# Mutations at the interface of a minibinder with a tail assembly chaperone

Target, a tail assembly chaperone: MLQLRVVLEEYFDEKKNEFIEKTHVLRLEHSLVSLSKWEEKFEKPFLSKEEKSTDEIFAYVQMMDLDENTPPLVYLKLSPQDYEAINTHINAKKTATWFTKPENKKKSTQTITSELIYYWMTSYEIPWVAENWHLNRLFTLIDVFNEERRAAESKTGGKSVNKQTRTKAESIAAERRALNEQRRQQLNTTG

Starting minibinder, 65 residues: SRFFRLDAAEVIALNLQRMARYLRANGDTPESRRQFRELVEYFRERYPDFREIVRRFGLEDLELD

A model of the two together, with the target as the first chain:
């Protein structure tokens, strides 16, 4: 969760003989919830490499809001430093887990959308509350499940009694790994 | 590695454009005009390049003082 203290007004309080700031504290999160709201509104993938318009960026920042009744004028007083802090928060790792040597690097042409992330959560029985986590933390948990599943399948995959069952399991695992890797590349693309 | 591309000039322009939309949506009143002028002064005082930003984004028609 990111907290931003937005200064709305500054004035001198004669009773206290000091300058006072009127402020509002924004509570923002880059989560599956904010992502899905944005995709519902704009009907396109948030995680695509396409550049977002200023309207699309402004809408997303407001969709990150964890509070119900933030006055709209607060968002009009966000500084360039506030937008920098938001961008830093969105790109933050938010995990102690690192994947240094992925074993399967199959490329995927499929762009990750919110419904696919909810599918992974359901498939791995991840508690629904994880939709409120920072999105990079959620993806790292999904990657942990993918790595553990792939390791388990490698130990037993060569002894499949049913080719159809093995082929299906291999297809599911490959799809999940490819989509996770694509999401990581989309978030880490710097040019 | 920025997630979205907004420099300081674009942020200021965004805020001014959205404020102008807000004024049109909520009526052109003395209070709404005062809020807009306060926002303009807030950014003018904090950003020495303010006049260049106004020109770059074609915001001269907002009558920024």

The site is largely helical. The binder's N-terminal loop lies against target Phe46, Ile57, Tyr83, Ile86 and Ile90, with backbone hydrogen bonds to Asn87 and Asn91. Binder helix 1 covers target Phe58, Leu73, Leu76 and Pro80 and forms salt bridges with Asp55. All structures and binding outcomes described here are computational predictions, not measurements.

Each step mutates the parent, meaning the best design so far.

## Step 1: R2G

R2G is predicted to be neutral. In the binder's N-terminal loop, Arg2 forms a salt bridge with target Glu84, whereas glycine only grazes Asn87 and Asn91. The backbone hydrogen bond from binder Ser1 to Asn91 also disappears, suggesting that neither interaction contributes much. The starting design remains the parent.

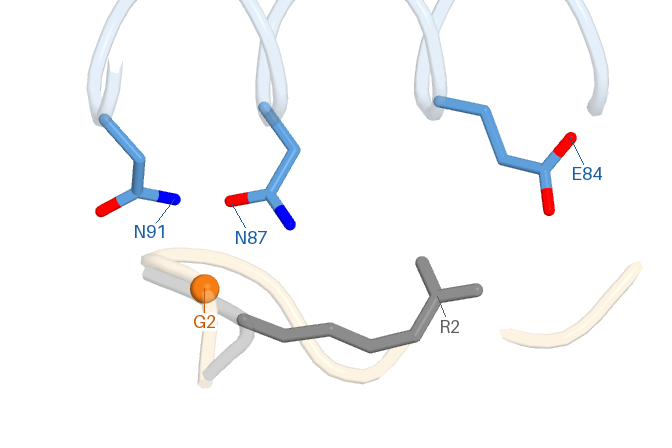
R2G with target Glu84, Asn87 and Asn91; close-ups show the old side chain in gray, the new in orange and target residues in blue. Only one of the repeated predictions is pictured each time, with dashes for its possible hydrogen bonds; some don't hold up in repeat predictions, and the text doesn't count them.

## Step 2: R5Q/L6R/M19L

With R5Q/L6R/M19L, predicted binding is reduced. Binder Leu6 rests on target Ile57 and Tyr83, while arginine merely brushes Glu51, Lys52 and Thr54. In helix 1, Leu19 keeps target Leu76 but not Leu73, and binder Leu14 loses Phe58. Position 5 has little contact either way. Placing a charge at a hydrophobic contact is a plausible cause, though L6R is not tested alone. The parent is kept.

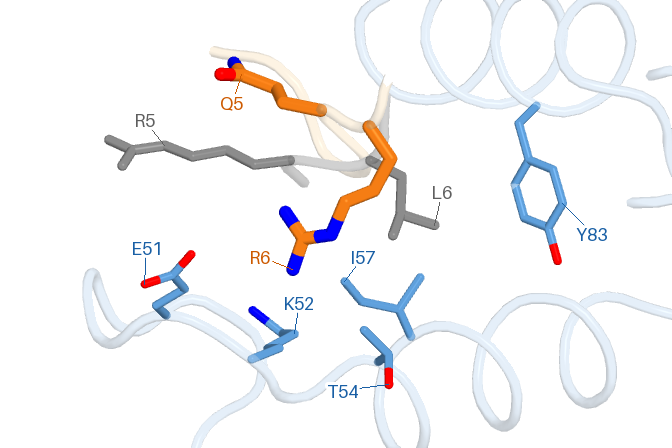
L6R and R5Q with target Glu51, Lys52, Thr54, Ile57 and Tyr83.

## Step 3: F3H/L6W

F3H/L6W is predicted to be strongly deleterious and is discarded. In the parent, Phe3 contacts target Phe46 and Ile90, and Leu6 contacts Ile57 and Tyr83. The mutant cannot be placed reliably on the target, so its contacts are unknown. Either the more polar histidine or the bulkier tryptophan could unsettle the loop.

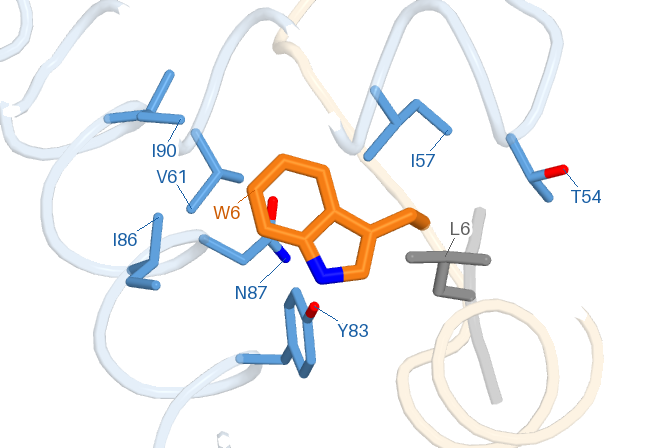
L6W with target Ile57, Val61, Tyr83, Ile86 and Ile90.

## Step 4: R18Q

R18Q is predicted to strengthen binding. In binder helix 1, Arg18 pairs with target Asp55 and lies against Phe58 and Leu76. Glutamine hydrogen-bonds to Asp55 and retains Phe58. Because binder Arg21 already offers Asp55 a countercharge, a shorter, neutral donor may fit better than a second arginine. This mutant becomes the parent.

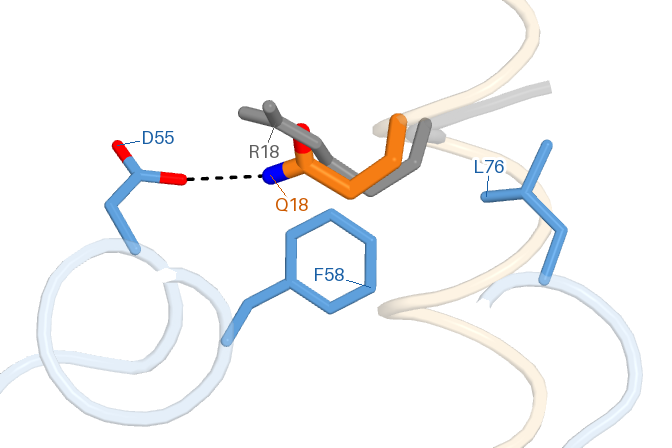
R18Q with target Asp55, Phe58 and Leu76.

## Step 5: F3P/R5D/Y22W

The modelled interface improves with F3P/R5D/Y22W. Binder Phe3 contacts target Phe46, Lys52 and Ile90 and makes a backbone hydrogen bond to Asn87; proline instead sits against Asn87, Ile90 and Asn91. Neighbouring Phe4 exchanges its packing against Asn87 for target Phe46 and Tyr60. In helix 1, Trp22 reaches target Leu73, where tyrosine had no stable partner, while binder Asp5 makes no lasting contact.

A stiffer loop, a better-seated Phe4 or the added indole contact could each help, but their effects are not separated. All three mutations are carried forward.

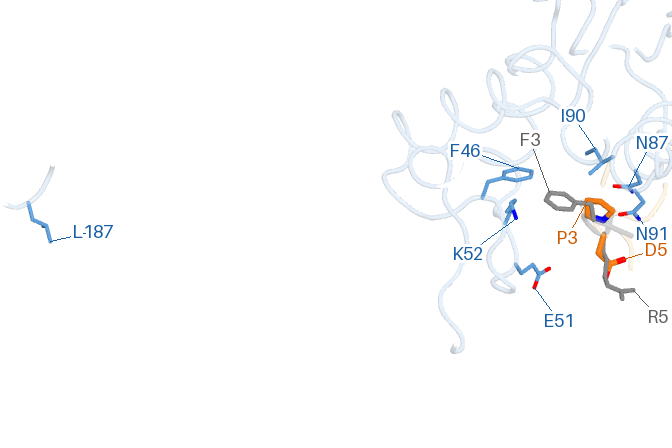
F3P and R5D with target Phe46, Glu51, Lys52, Asn87, Ile90 and Asn91.

## Step 6: R2N/Q18E

Predicted binding is essentially unchanged by R2N/Q18E. Binder Asn2 replaces the salt bridge to target Glu84 with a hydrogen bond to Asn87, and nearby loop contacts rearrange. Binder Glu18 keeps target Phe58 but puts a negative charge beside Asp55 in place of a hydrogen bond. The expected repulsion is either mild or offset by the loop changes. Neither mutation is retained.

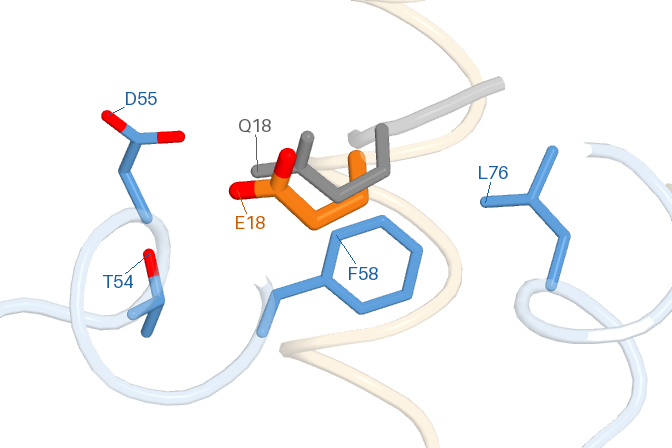
Q18E with target Thr54, Asp55, Phe58 and Leu76.

## Step 7: R24E/R46K

R24E/R46K is expected to enhance affinity. Position 24 of binder helix 1 has no persistent target contact before or after. In helix 2, Arg46 forms a salt bridge with target Glu10, whereas lysine only skims Val7 and Glu10. Elsewhere, binder Gln17 gains a hydrogen bond to target Thr54, and binder Leu39 loses Leu76. These contacts do not clearly explain the gain. The double mutant is the new parent.

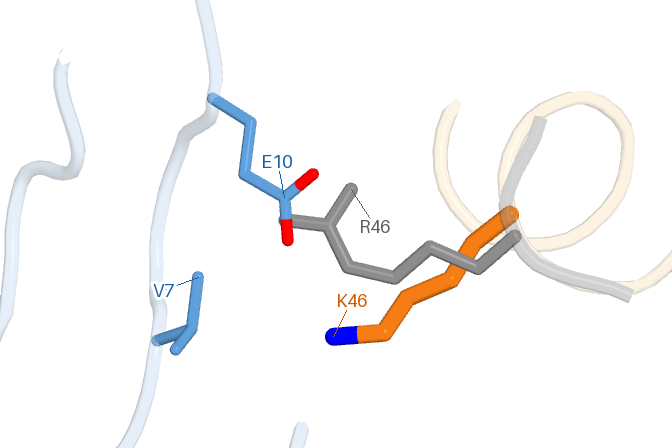
R46K with target Val7 and Glu10.

## Step 8: L14D/R21Y

The modelled interface deteriorates sharply with L14D/R21Y. Leu14, in binder helix 1, covers target Thr54, Ile57 and Phe58. Aspartate keeps only Thr54, adding a hydrogen bond to it, and brings a like charge near Asp55. Tyr21 forfeits the salt bridge to that same target aspartate, and binder Gln17 loses its hydrogen bond. Lost hydrophobic packing and poorer electrostatics probably combine. The parent stands.

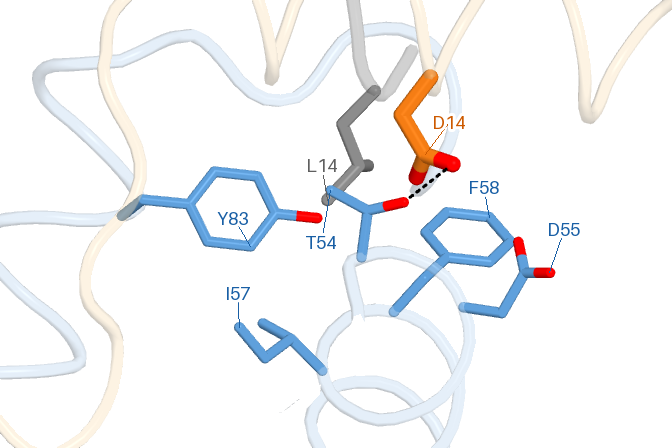
L14D with target Thr54, Asp55, Ile57, Phe58 and Tyr83.

## Step 9: Q17R/F50V/R51D

Q17R/F50V/R51D is predicted to be neutral and is not adopted. Arginine removes the hydrogen bond between binder Gln17 and target Thr54, while positions 50 and 51, in helix 3, do not engage the target in either design. That hydrogen bond appears dispensable, making it a doubtful explanation for step 7.

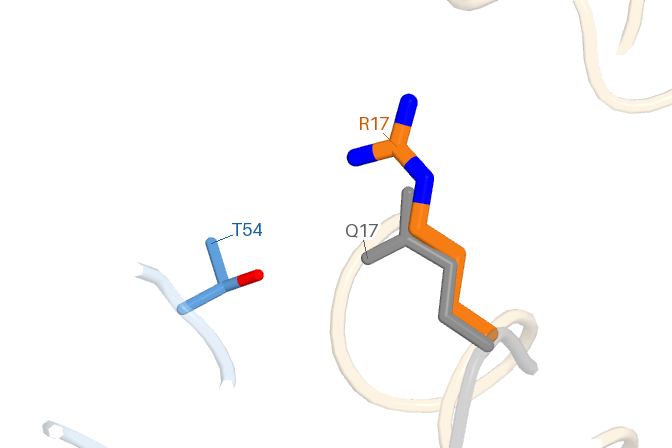
Q17R with target Thr54.

## Step 10: S1Q/M19F

S1Q/M19F is predicted to weaken binding. Binder residue 1 keeps its backbone hydrogen bond to target Asn91, and Phe19, like methionine, contacts target Leu76. However, binder Trp22, which by now lies against Leu76 in the parent, loses that contact. A rigid ring one helical turn away may crowd it. The parent is unchanged.

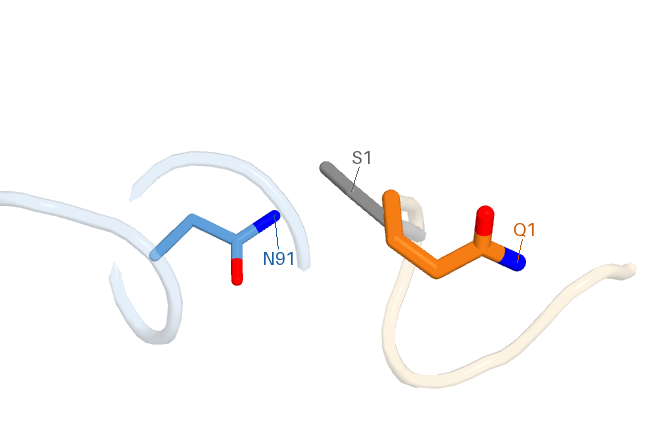
S1Q with target Asn91.

## Step 11: L6Y/Q18Y

L6Y/Q18Y is expected to reduce affinity greatly. The mutations replace binder Leu6, which sits on target Ile57 and Tyr83, and binder Gln18, which engages Asp55 and Phe58. No dependable binding geometry emerges for the mutant, so crowding by either tyrosine is only a conjecture. Both mutations are dropped.

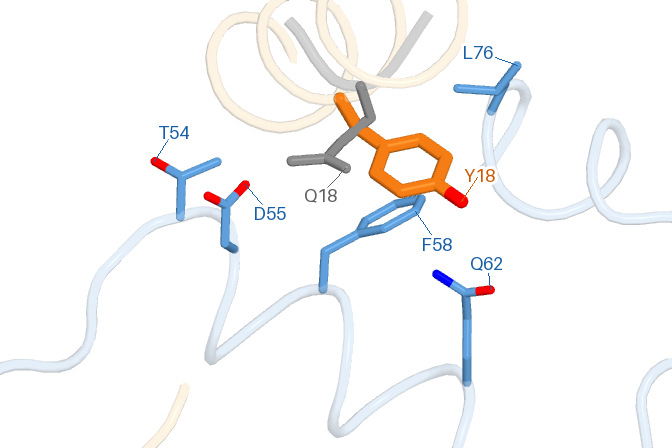
Q18Y with target Thr54, Asp55, Phe58, Gln62 and Leu76.

## Step 12: L6W/Y47A

Predicted binding is much reduced by L6W/Y47A. Binder Trp6 still contacts target Ile57 and Tyr83, but the preceding loop residues lose their hydrogen bond to Asn91, salt bridge to Glu84 and packing against Asn87. In the loop after helix 2, Ala47 gives up the tyrosine's contact with target Pro80. Excess bulk at position 6 would be consistent with steps 3 and 11, although losing Tyr47 may also matter. The parent is kept.

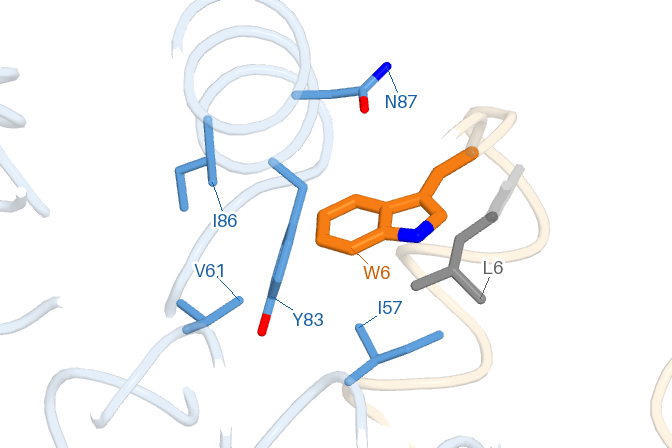
L6W with target Ile57, Val61, Tyr83, Ile86 and Asn87.

## Step 13: S1Q

On its own, S1Q leaves predicted binding about the same. The hydrogen bond to target Asn91 uses the binder's backbone, which either residue can supply. This points to M19F as the source of the loss in step 10. Ser1 stays in the parent.

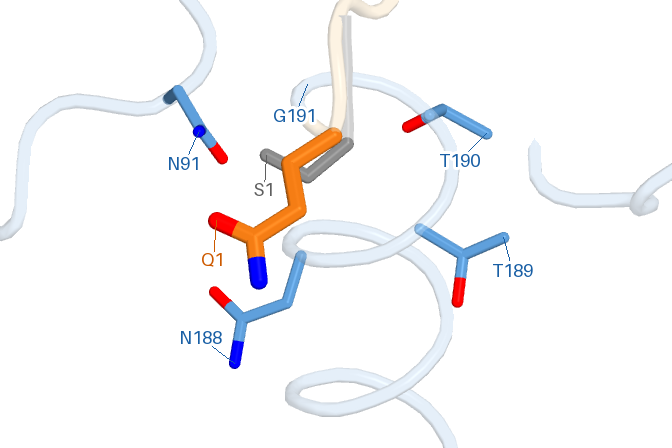
S1Q with target Asn91 and the C-terminal residues Asn188 to Gly191.

## Step 14: M19F/L23I/N26R

M19F/L23I/N26R, all in binder helix 1, is predicted to be deleterious. Phe19 again preserves contact with target Leu76, and positions 23 and 26 have no stable target partner before or after. Binder Leu39 regains Leu76, while Gln17 loses its bond to target Thr54. The shared M19F is the likeliest cause here and in step 10, but Trp22 loses no contact this time, so the mechanism is unclear. None of these mutations is carried forward.

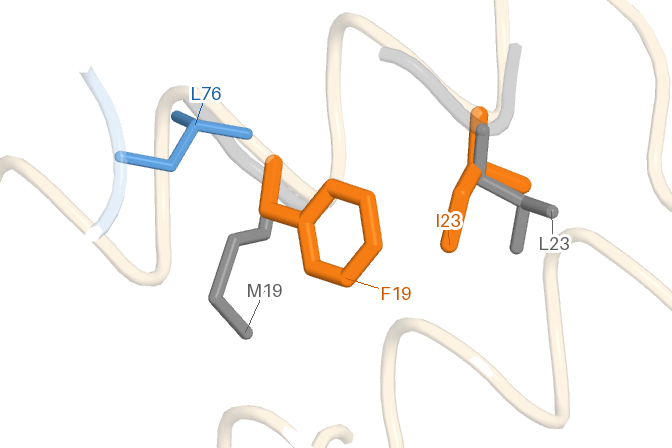
M19F and L23I with target Leu76.

## Step 15: V11L/Q18M

With V11L/Q18M, the modelled interface deteriorates severely. In binder helix 1, Leu11 contacts target Pro80 and Tyr83 as valine does, and Met18 lies against Thr54, Asp55 and Phe58 without glutamine's hydrogen bond. Binder Phe4 and Ile12 gain contacts, but Ser1 and Pro3 lose theirs with target Asn91, and Pro3 also leaves Asn87. The larger leucine may shift the binder, or Asp55 may be poorly served by a nonpolar neighbour. The parent stands.

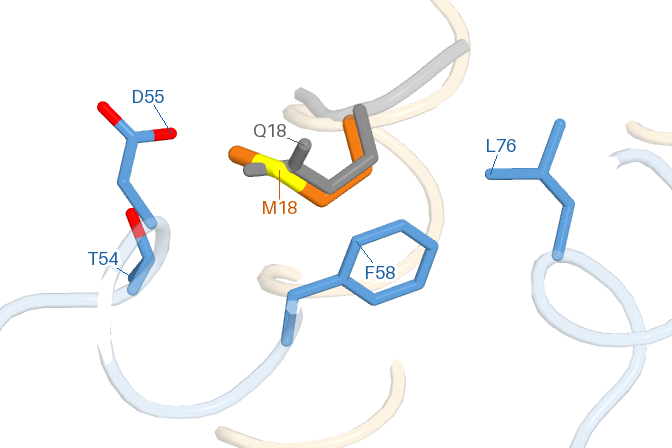
Q18M with target Thr54, Asp55, Phe58 and Leu76.

## Step 16: L14V

L14V is predicted to weaken binding and is not retained. Binder Val14 keeps target Thr54 and Phe58 but no longer reaches Ile57. This single mutation suggests that hydrophobicity is not enough at position 14, and that leucine's reach matters. Valine's lower helix propensity may add to the cost.

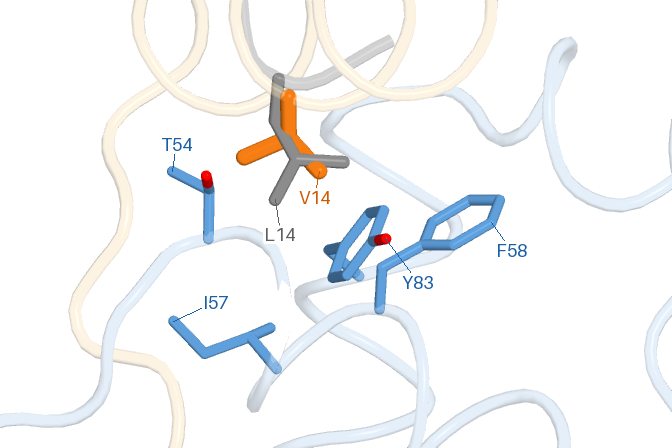
L14V with target Thr54, Ile57, Phe58 and Tyr83.

## Step 17: L14I/Y47E

L14I/Y47E is expected to reduce affinity. Like valine, the β-branched isoleucine contacts target Thr54 and Phe58 but misses Ile57, despite matching leucine in size. Binder Glu47 loses the tyrosine's contact with target Pro80, and binder Trp22 separates from Leu76. Either mutation could be responsible, and the parent is kept.

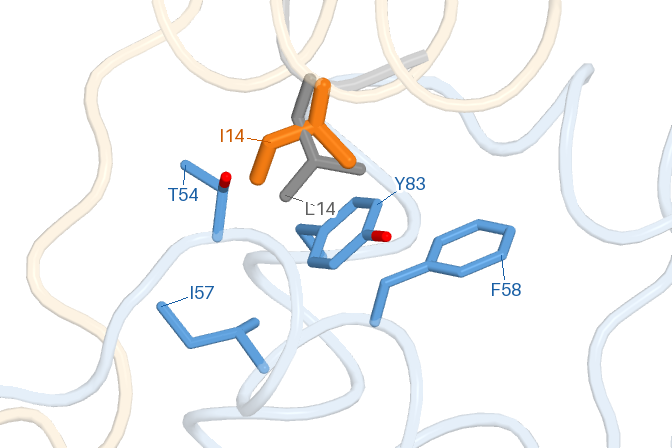
L14I with target Thr54, Ile57, Phe58 and Tyr83.

## Final design: F3P/R5D/R18Q/Y22W/R24E/R46K

The best design is the parent established in step 7, which accumulates the mutations of steps 4, 5 and 7. Its predicted binding is greatly improved over the start, and its interface is modelled with confidence.

Final sequence: SRPFDLDAAEVIALNLQQMARWLEANGDTPESRRQFRELVEYFREKYPDFREIVRRFGLEDLELD

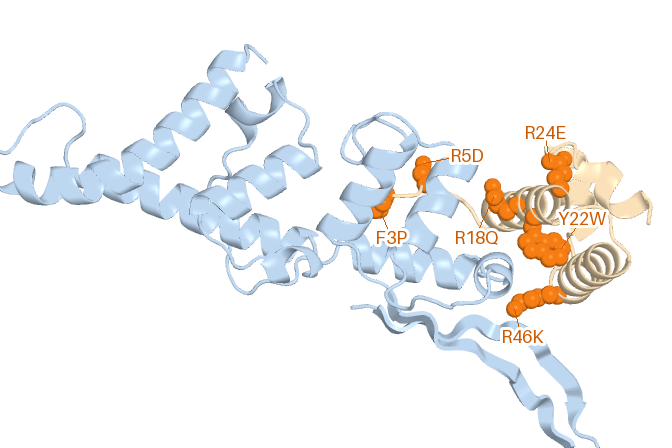
The final complex, with the target in pale blue, the binder in pale orange and side chains that differ from the start as orange spheres.

## What the target wants from a binder

The predictions favor closely fitted hydrophobic side chains around target Ile57, Phe58 and Tyr83. Leucine is preferred at binder positions 6 and 14, with the most direct evidence at 14. Binder Phe4, never mutated, sits among target Phe46, Ile57, Tyr60, Ile86 and Ile90, next to Pro3 in the best design. Binder Val11 and Tyr47 cover target Pro80, and the flexible Met19 shares target Leu76 with Trp22.

Beside target Asp55, the favored arrangement is a neutral hydrogen-bond donor, glutamine, at binder position 18, with arginine at 21. The polar side chains at positions 1, 2 and 17 appear to matter little.

The predictions argue against charge or β-branching at binder position 14, arginine or large aromatics at 6, and phenylalanine at 19. Designs with leucine at 11, methionine or tyrosine at 18, or no aromatic ring at 47 also fare poorly. Most of these cautions rest on combined mutations, so the share of each position remains an inference.